The target is the coupling protein CheW: MSNQYCTFRLGGHLFGIPVDTVKEVLREQQLTRVPLAPKEVSGLINLRGQIVITVDLRERMGLPPREPGEETTNVVVRTADDTVTSMLVDKIGDVLEPDVDRFEPPPDTVPARLRELVTKVCKLDRELMLVLDTEKAVEKEPVTA

The starting design is a 77-residue minibinder: HRRRRYLRIGGNMEITAEQFINLIKNNSPKDIDWILSMLEGQDADFFDDDTLEDIKNIGDEEIREKVLKRIEELKQQ

A model of the two together, with the target as the first chain:
């Protein structure tokens, strides 16, 4: 079992997911929009012949939209049923391997919208890393409190 | 022989029938309606005999029925 986390930013928050769930990280991909797709679907990408849906995690979490022209990154993940989905994030971060002692349940100070998608938090020196529930995050319906 | 047909989306993506079926198979029933909307205005012959057979073998009944119904609608336009 790896205790390594791929990290990324969304609206000033630091998120992490287990590295083993990450299939690929793609910077500045051109997305193909589908007009009738749900709002959280940013579009499609072509990953070496496989057409993959991209979920905008800002939209999924109810965060403010990005400024025009801001760079994005696609974090391609594989869920437990072998489904491949792309998550659109603000910026990729470092891979971290925190001490297991630093993990806690999400505190009440984590906004409610985020808490429903966060399984646990990790106390880092100057901030929290929010561990994202990738299974819930790539679902295409709004989170309801 | 037949010319290969493509589904063209957003001006920057061309999708084969095989790729489209894989997209359908790899997503939940909740996504199927908007995925099928991508076929608006497409000729039904986008799907050849091999891809029609793949559709008939989709295990999820809801997905299979929706796709087959959409194809029948395409034949009638």
């Amino acid at each position: 079992m790896s205790n390594q986390y791929c990290t990324f930013r969304l609206g000033g928050h630091l998120f992490g997911i287990p590295v083993d769930t990450v299939k690929e990280v793609l910077r500045e991909q051109q997305l193909t929009r589908v007009p009738l797709a749900p709002k959280e679907v940013s579009g499609l990408i072509n990953l070496r012949g496989q057409i993959v849906i991209t979920v905008d995690l800002r939209e999924r979490m109810g965060l403010p939209p990005r400024e025009p022209g801001e760079e994005t990154t696609n974090v391609v993940v594989r869920t437990a049923d072998d489904t491949v989905t792309s998550m659109l994030v603000d910026k990729i971060g470092d891979v971290l391997e925190p001490d297991v002692d630093r993990f806690e349940p999400p505190p009440d100070t984590v906004p409610a919208r985020l808490r429903e998608l966060v399984t646990k938090v990790c106390k880092l020196d100057r901030e929290l890393m929010l561990v994202l529930d990738t299974e819930k995050a790539v679902e295409k319906e709004p989170v309801t409190a | 022989h037949r010319r290969r047909r493509y589904l063209r989306i957003g001006g920057n993506m061309e999708i084969t029938a095989e790729q489209f079926i894989n997209l359908i198979k790899n997503n939940s029933p909740k996504d199927i309606d908007w995925i099928l909307s991508m076929l608006e205005g497409q000729d039904a012959d986008f799907f050849d005999d091999d891809t029609l057979e793949d559709i008939k073998n989709i295990g999820d009944e809801e997905i299979r029925e929706k796709v087959l119904k959409r194809i029948e609608e395409l034949k009638q336009q």

Every structure and binding outcome described here comes from computation rather than measurement.

The first candidate carries p.Ile15Arg/p.Leu23Ala/p.Asp31Leu. In the starting binder, Ile15 rests on target Ile51, Leu23 lies across target Ile51 and Ile53, and Asp31 forms a salt bridge with target Lys140. If these edits go ahead, the starting design is predicted to remain by far the better binder. No reliable binding mode emerges. Adding charge and removing bulk beside the target isoleucines probably spoils a hydrophobic contact, although no edit is isolated.

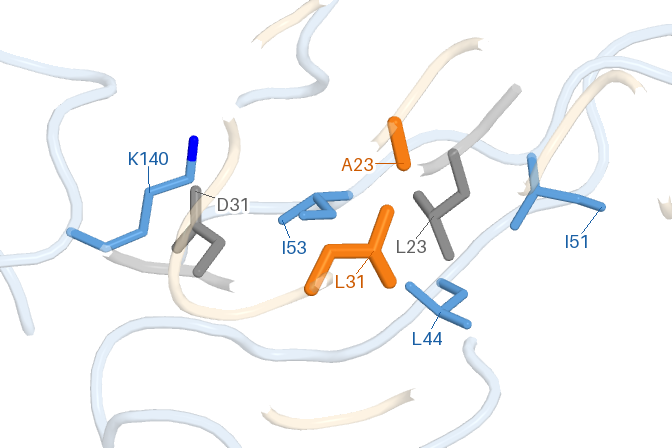
Edits p.Leu23Ala/p.Asp31Leu are overlaid on the earlier pose near target Ile51, Ile53 and Lys140, with old side chains gray, new ones orange and target residues blue. Only one of the repeated predictions is pictured each time, with dashes for its possible hydrogen bonds; only those that persist from model to model count as bonds in the text.

In p.Lys30Thr/p.Asp31Asn/p.Met38Arg, the binder changes at loop residue Lys30, which has no stable partner, at the salt-bridging Asp31, and at Met38, which meets target Val34 and Leu44 from helix 2. Predicted binding comes out much weaker than for the starting design. The candidate cannot be placed with confidence, plausibly because arginine brings a charge to a nonpolar surface.

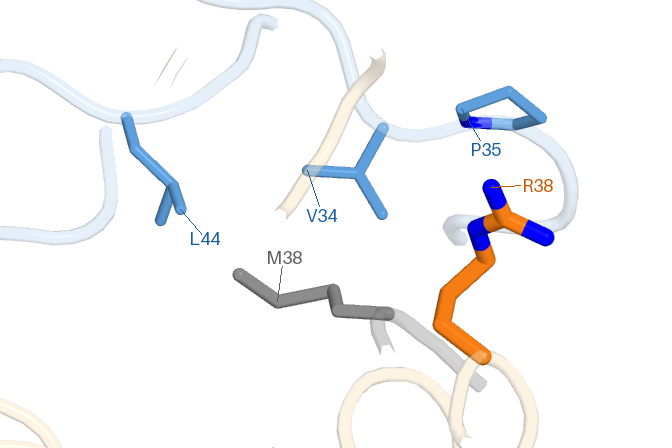
Edit p.Met38Arg is shown with target Val34, Pro35 and Leu44.

Both edits of p.Gln19Trp/p.Asn26Leu fall in binder helix 1. Gln19 hydrogen-bonds to the backbone of target Gly49 and touches target Ile51, while Asn26 grazes target Gln50 and Thr83. This candidate is predicted to perform far worse than the starting design. Its position on the target is uncertain; tryptophan may be too bulky to replace a glutamine that reaches the target backbone.

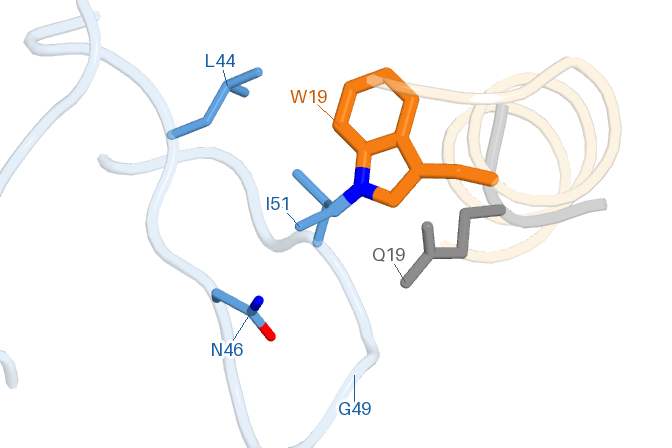
Edit p.Gln19Trp is shown with target Asn46, Gly49 and Ile51.

Candidate p.Gly10Gln/p.Asn27Glu/p.Met38Arg alters binder Gly10, a loop residue skimming target Thr32, Asn27, which leans on target Ile53, and again the hydrophobic contact of Met38. Introduced into the starting binder, these edits are a large setback for predicted binding. No dependable complex results. Arginine at binder position 38 is again a suspect, but so is glutamate beside target Ile53.

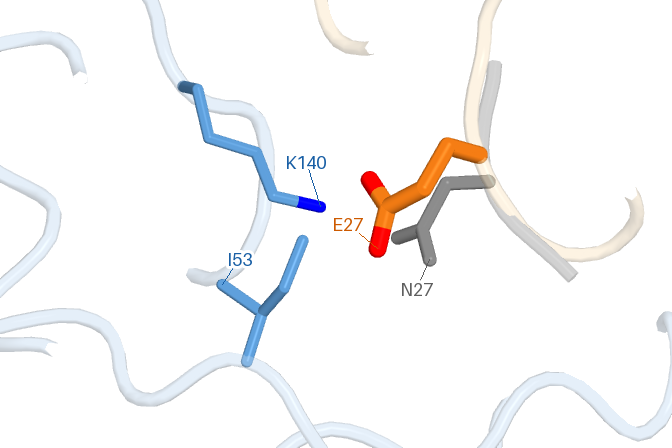
Edit p.Asn27Glu is overlaid on the earlier pose beside target Ile53 and Lys140.

In p.Gly10Asn/p.Asn12Ser/p.Asn26Glu, the lightly engaged binder Gly10 and Asn26 change along with Asn12, which hydrogen-bonds to target Thr32 from strand 2. Predicted binding falls sharply from that of the starting design. Binder Glu26 gains a hydrogen bond to target Gln50, but Ser12 only brushes target Thr32, and the binder shifts, losing some packing on target Leu36, Ile51 and Ile53. Serine may be too short to anchor the strand.

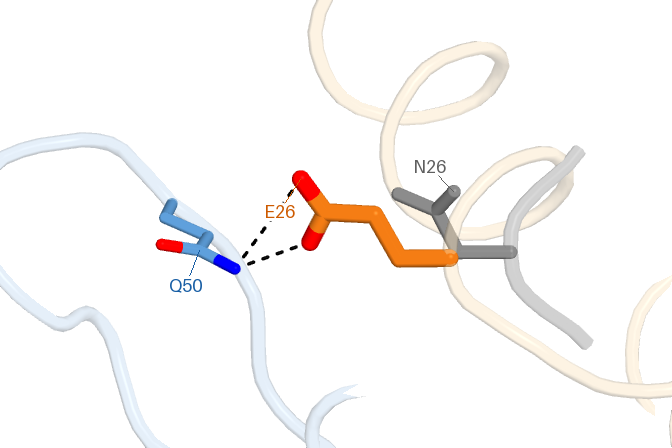
Edit p.Asn26Glu is shown with target Gln50.

Candidate p.Lys30Arg/p.Asp31Ile/p.Trp34Arg replaces the binder's unengaged Lys30, its salt-bridging Asp31 and its helix 2 residue Trp34, which covers target Val34, Ala37, Pro38, Val41 and Ile53. The prediction is that binding is down relative to the starting design. Binder Arg30 makes only glancing contacts, Ile31 touches target Lys140 without pairing charges, and Arg34 meets target Pro38 and Val143. Leaving most of the tryptophan's hydrophobic patch uncovered is a likely cost.

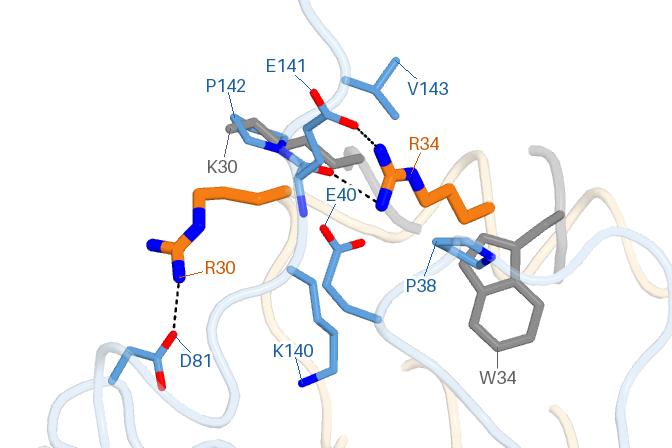
Edits p.Lys30Arg/p.Trp34Arg are shown with target Pro38, Asp81, Glu141 and Val143.

The pair p.Ile9Val/p.Ile15Met lies in the binder's strands, where Ile9 contacts target Thr32 and Ile15 contacts target Ile51. If it goes ahead, the starting design is expected to be outperformed, so both edits are carried forward. Each new side chain keeps its partner, and binder Asn12 gains a hydrogen bond to the backbone of target Leu31. A smaller valine and a more flexible methionine may let the strands settle against the target.

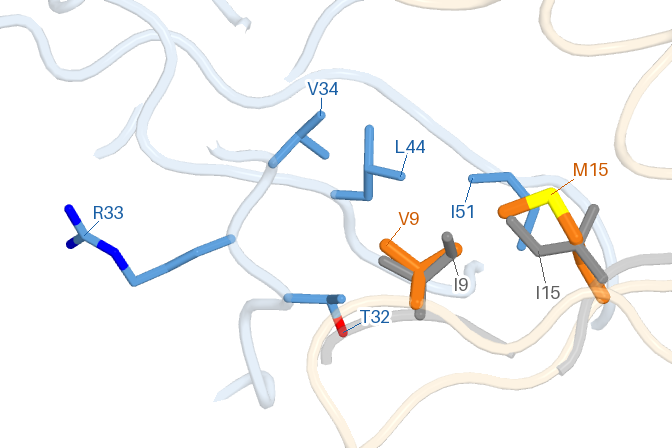
Edits p.Ile9Val/p.Ile15Met are shown with target Thr32, Val34, Leu44 and Ile51.

Candidate p.Met13Val/p.Asn26Thr changes the binder's peripheral Asn26 and its strand 2 residue Met13, which sits among target Thr32, Leu44, Ile45, Asn46 and Ile51. Modelled binding comes out weaker than for the best design so far. Binder Val13 retains only target Leu44, Thr26 stays peripheral, and Asn12 loses its bond to target Leu31. A short, branched side chain probably cannot fill the space that methionine reaches.

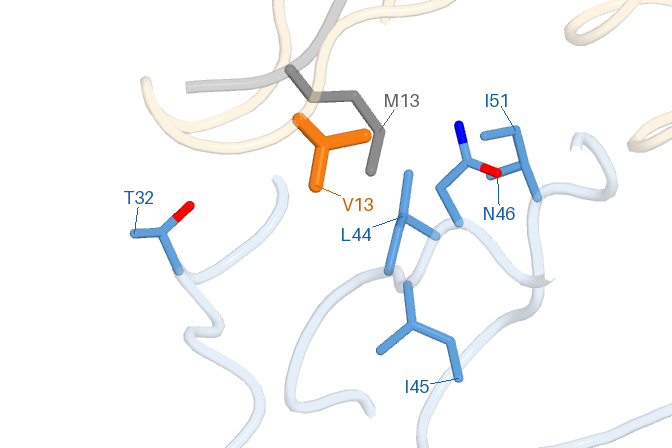
Edit p.Met13Val is shown with target Thr32, Leu44, Ile45, Asn46 and Ile51.

In p.Lys30Leu/p.Met38Lys, the binder gives up Lys30, now just touching target Glu141, and Met38, which rests on target Val34 and Leu44. The candidate is predicted to perform far worse than the best design so far. No convincing bound arrangement is found. As with arginine, a positive charge at binder position 38 seems ill suited to its nonpolar neighbours.

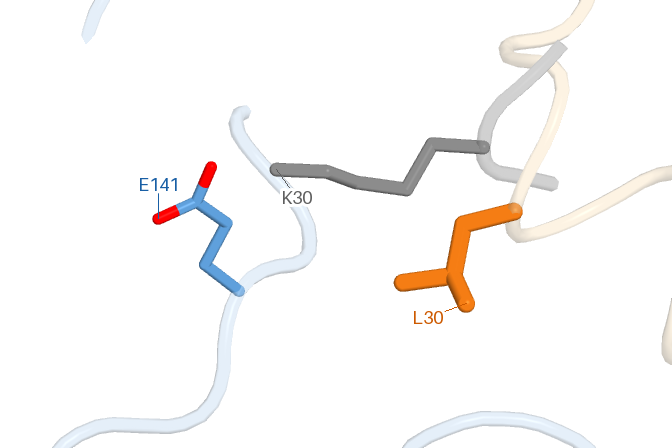
Edit p.Lys30Leu is overlaid on the earlier pose beside target Glu141.

Candidate p.Met13Phe/p.Ile35Val alters binder Met13, in its site around target Leu44, and Ile35, which grazes target Ile53 from helix 2. Introduced into the best design so far, the pair is a major setback for computed binding. The binding mode is unresolved, but a rigid ring may not fit where a flexible methionine does, even though both are hydrophobic.

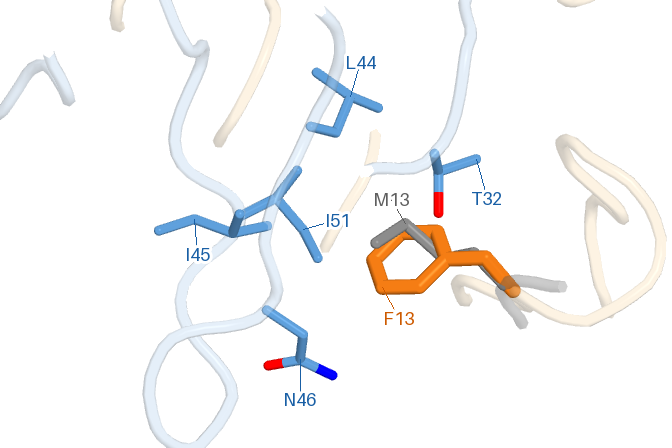
Edit p.Met13Phe is shown with target Thr32, Leu44, Ile45, Asn46 and Ile51.

The edits p.Asn12Ser/p.Gln19Ala replace two binder amides. Asn12 touches target Gln30 and hydrogen-bonds to target Leu31 and Thr32, while Gln19 bonds to the backbone of target Gly49. Predicted binding goes down from the best design so far. Both replacements make only faint contact, suggesting that the amides supply useful reach and hydrogen bonding, though their contributions cannot be separated.

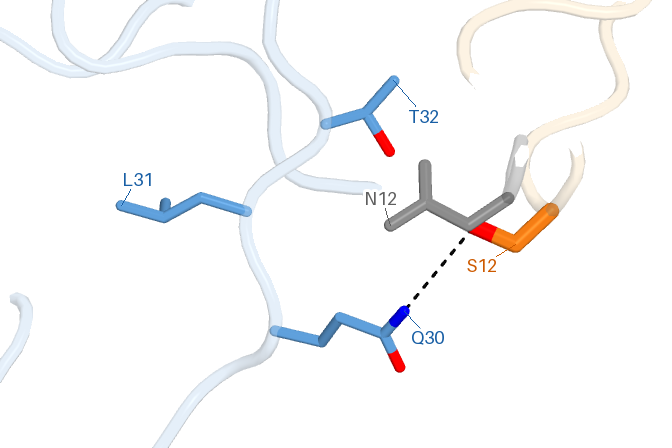
Edit p.Asn12Ser is shown with target Gln30, Leu31 and Thr32.

Candidate p.Met13Ser/p.Asn27Glu/p.Asp31Leu changes binder residues that engage the site around target Leu44, target Ile53 and target Lys140, respectively. The computed verdict is that binding is far below the best design so far. Binder Ser13 hydrogen-bonds to target Thr32, Glu27 takes over the salt bridge to target Lys140, and Leu31 rests against that lysine. These contacts apparently cannot offset the loss of the methionine's packing and of the hydrogen bonds from binder Asn12.

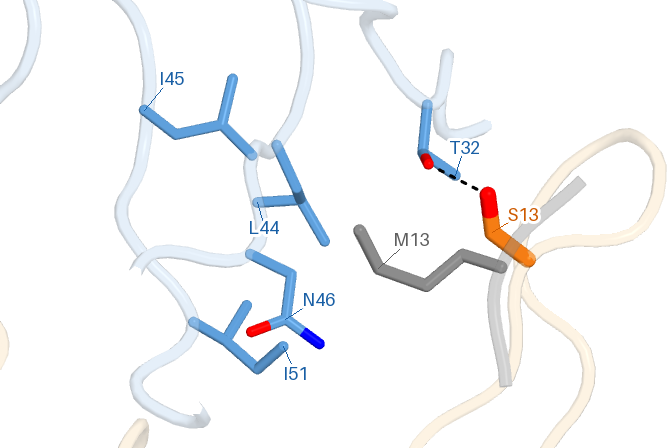
Edit p.Met13Ser is shown with target Thr32, Leu44, Ile45, Asn46 and Ile51.

In p.Met15Ile/p.Ser37Gly/p.Leu52Ile, binder Met15 starts on target Ile51, Ser37 on target Leu36, and Leu52, in helix 3, without a stable partner. If these edits go ahead, the best design so far is expected to be roughly matched, and they are not kept. Binder Ile15 still meets target Ile51, Gly37 scarcely reaches target Leu36, and Met38 leaves target Leu44. The weakened contacts appear dispensable here.

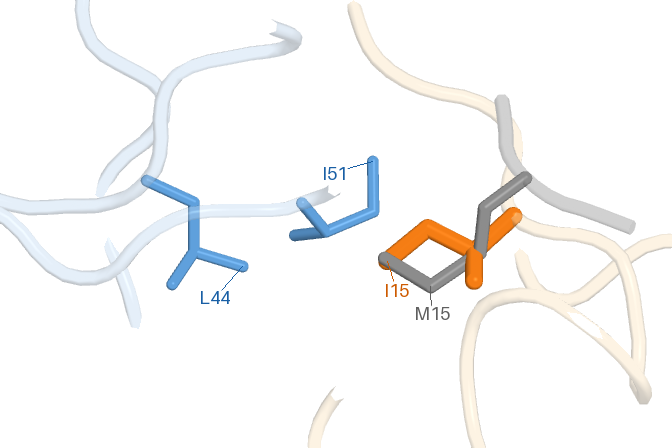
Edit p.Met15Ile is shown with target Leu44 and Ile51.

Candidate p.Asn22Ser/p.Pro29Lys/p.Asp31Tyr replaces binder Asn22 in helix 1 and Pro29 in the following loop, neither in lasting contact, along with Asp31, the partner of target Lys140. Predicted binding comes out stronger than for the best design so far, and all three edits are carried forward. Binder Tyr31 lies against target Pro38, Val41 and Ile53 and hydrogen-bonds to target Glu40, whereas Lys29 only brushes target Glu141 and Ser22 stays unengaged. Elsewhere in the binder, Lys30 pairs with target Glu139, Trp34 bonds to the backbone of target Pro35, Val9 moves from target Thr32 to Val34, and Asn12 releases target Gln30 and Leu31. Tyrosine plausibly helps by extending the hydrophobic contact while offering a hydroxyl at its rim, but removing proline may also reshape the loop.

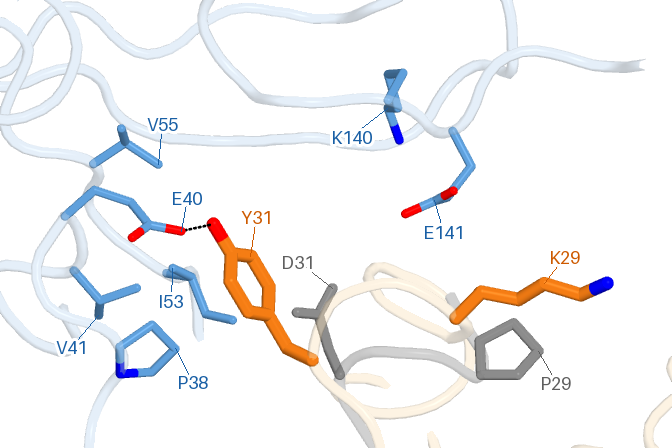
Edits p.Pro29Lys/p.Asp31Tyr are shown with target Pro38, Glu40, Val41, Ile53 and Glu141.

The set p.Gly10Asn/p.Asn12Met/p.Leu23Ala alters binder Gly10, which skims target Thr32 and Arg33, Asn12, bonded to target Thr32, and Leu23, spanning target Ile51 and Ile53. It is predicted to perform much worse than the best design so far. Binder Asn10 and Asn27 gain hydrogen bonds to the target backbone, but Met12 lacks the bond to target Thr32 and Ala23 reaches only target Ile51. These losses probably outweigh the gains.

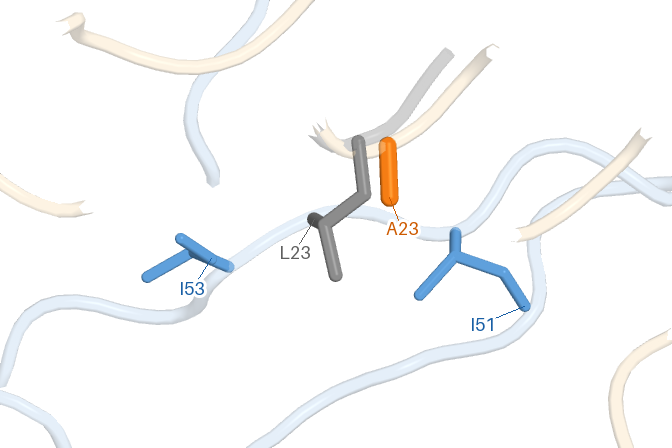
Edit p.Leu23Ala is shown with target Ile51 and Ile53.

Candidate p.Met15Ile/p.Gly59Glu/p.Asp60Tyr changes binder Met15, on target Ile51, and two loop residues that make no persistent contact. Introduced into the best design so far, the edits are about neutral for predicted binding and are not retained. Binder Ile15 preserves the contact, and Lys30 comes near the like charge of target Arg60. Position 15 again seems to accept either hydrophobic side chain.

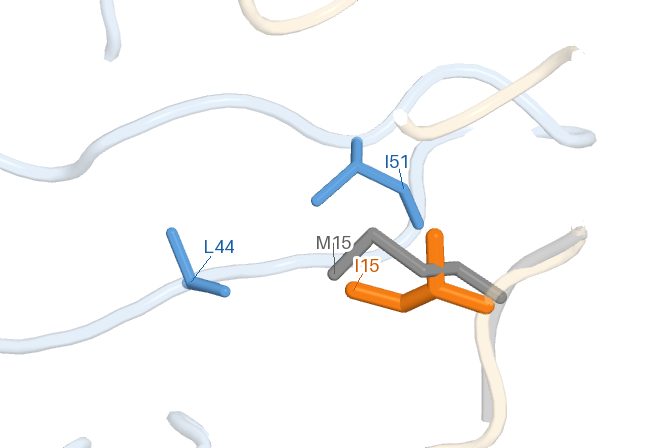
Edit p.Met15Ile is shown beside target Leu44 and Ile51.

In p.Trp34Tyr/p.Asp54Glu, binder Trp34 starts out covering target Val34, Leu36, Ala37, Pro38, Val41 and Ile53 and bonding to the backbone of target Pro35; binder Asp54, in helix 3, has no regular partner. Predicted binding drops steeply from the best design so far. Binder Tyr34 keeps most of the packing but loses target Leu36 and the backbone bond, while binder Asn26 and Tyr31 lose hydrogen bonds to target Val84 and Glu40, respectively. The indole's size and NH group probably matter beyond aromatic character alone.

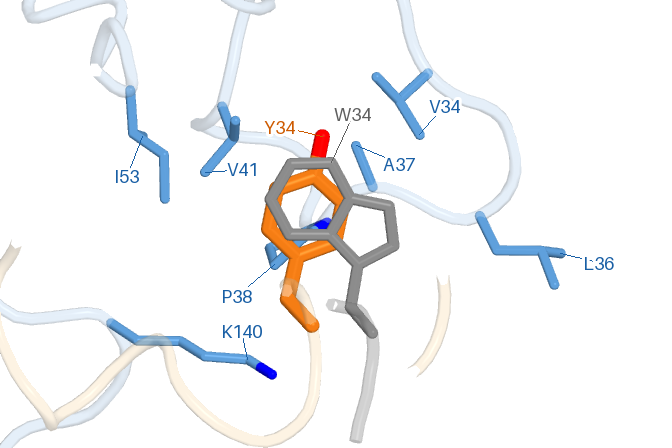
Edit p.Trp34Tyr is shown with target Val34, Leu36, Ala37, Pro38, Val41 and Ile53.

Candidate p.Asn27Tyr/p.Met38Ser replaces binder Asn27, against target Ile53, and Met38, against target Val34. The prediction puts binding far below the best design so far. Binder Tyr27 contacts target Val52, Ile53 and Thr83 and bonds to the target backbone, but Ser38 is disengaged, and binder Asn26, Lys30 and Tyr31 lose polar interactions. Serine probably leaves a hydrophobic gap, and the added ring may disturb its neighbours.

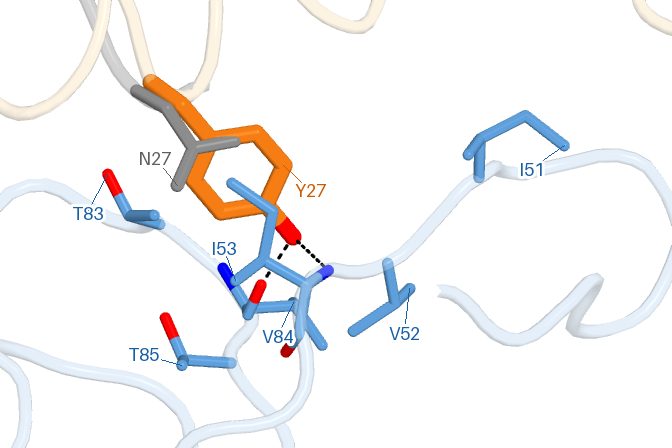
Edit p.Asn27Tyr is shown with target Val52, Ile53, Thr83 and Val84.

The pair p.His1Pro/p.Ile32Ala changes the binder's N-terminus and a helix 2 residue, neither consistently touching the target. If it goes ahead, the best design so far is predicted to be about matched, so it is not adopted. Both positions remain unengaged, which probably explains the tolerance. Binder Tyr31 adds packing against target Glu40, while binder Asn26 loses its bond to target Val84.

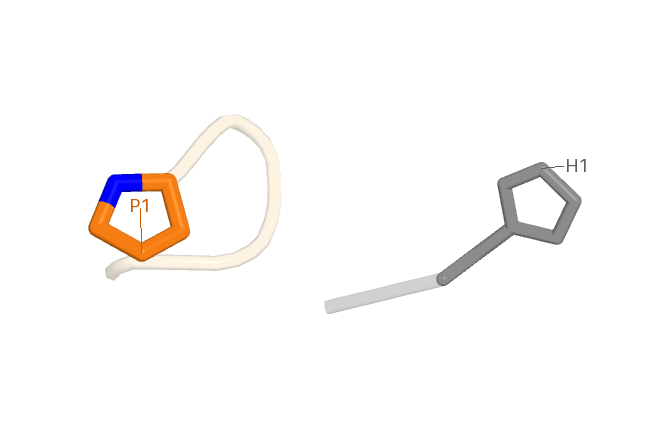
Edit p.His1Pro is shown with the old binder overlaid on the new pose and no target residue near enough to draw.

The best design overall carries p.Ile9Val/p.Ile15Met/p.Asn22Ser/p.Pro29Lys/p.Asp31Tyr, has a confidently modelled interface and is predicted to bind better than the starting design. Its sequence is: HRRRRYLRVGGNMEMTAEQFISLIKNNSKKYIDWILSMLEGQDADFFDDDTLEDIKNIGDEEIREKVLKRIEELKQQ

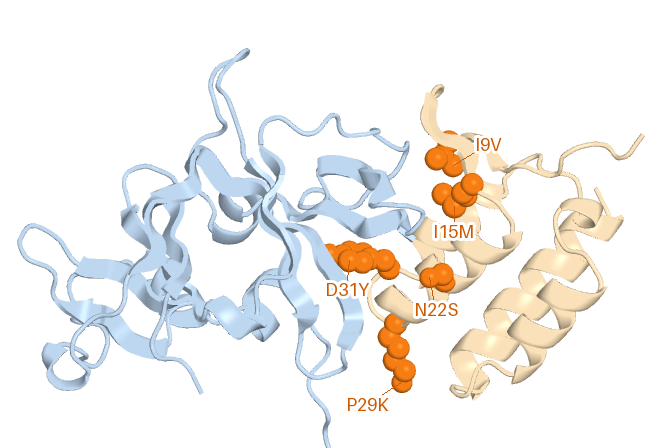
The final complex is shown with the target pale blue, the binder pale orange and side chains that differ from the start as orange spheres.

The predictions favor a binder that covers CheW's hydrophobic surface with closely fitting side chains. On the binder's strands, this means methionine at position 13 against target Leu44, Ile45 and Ile51, methionine or isoleucine at 15, and a small aliphatic residue such as valine at 9. On its helices and the loop between them, it means leucine at 23 across target Ile51 and Ile53, tyrosine at 31 and tryptophan at 34 over target Pro38, Val41 and Ile53, and methionine at 38 on target Val34. Around this core, the favored design places polar groups: binder Asn12 to target Thr32, binder Gln19 and Asn26 to the backbone of target Gly49 and Val84, and binder Lys30 to target Glu40 and Glu139.

The predictions disfavor charged or small polar residues at binder position 38, shorter side chains or phenylalanine at 13, alanine at 23, arginine or tyrosine at 34, and loss of the amides at 12 and 19. New hydrogen bonds do not rescue the candidates that give up core packing. Because every candidate combines edits, each of these preferences remains an inference.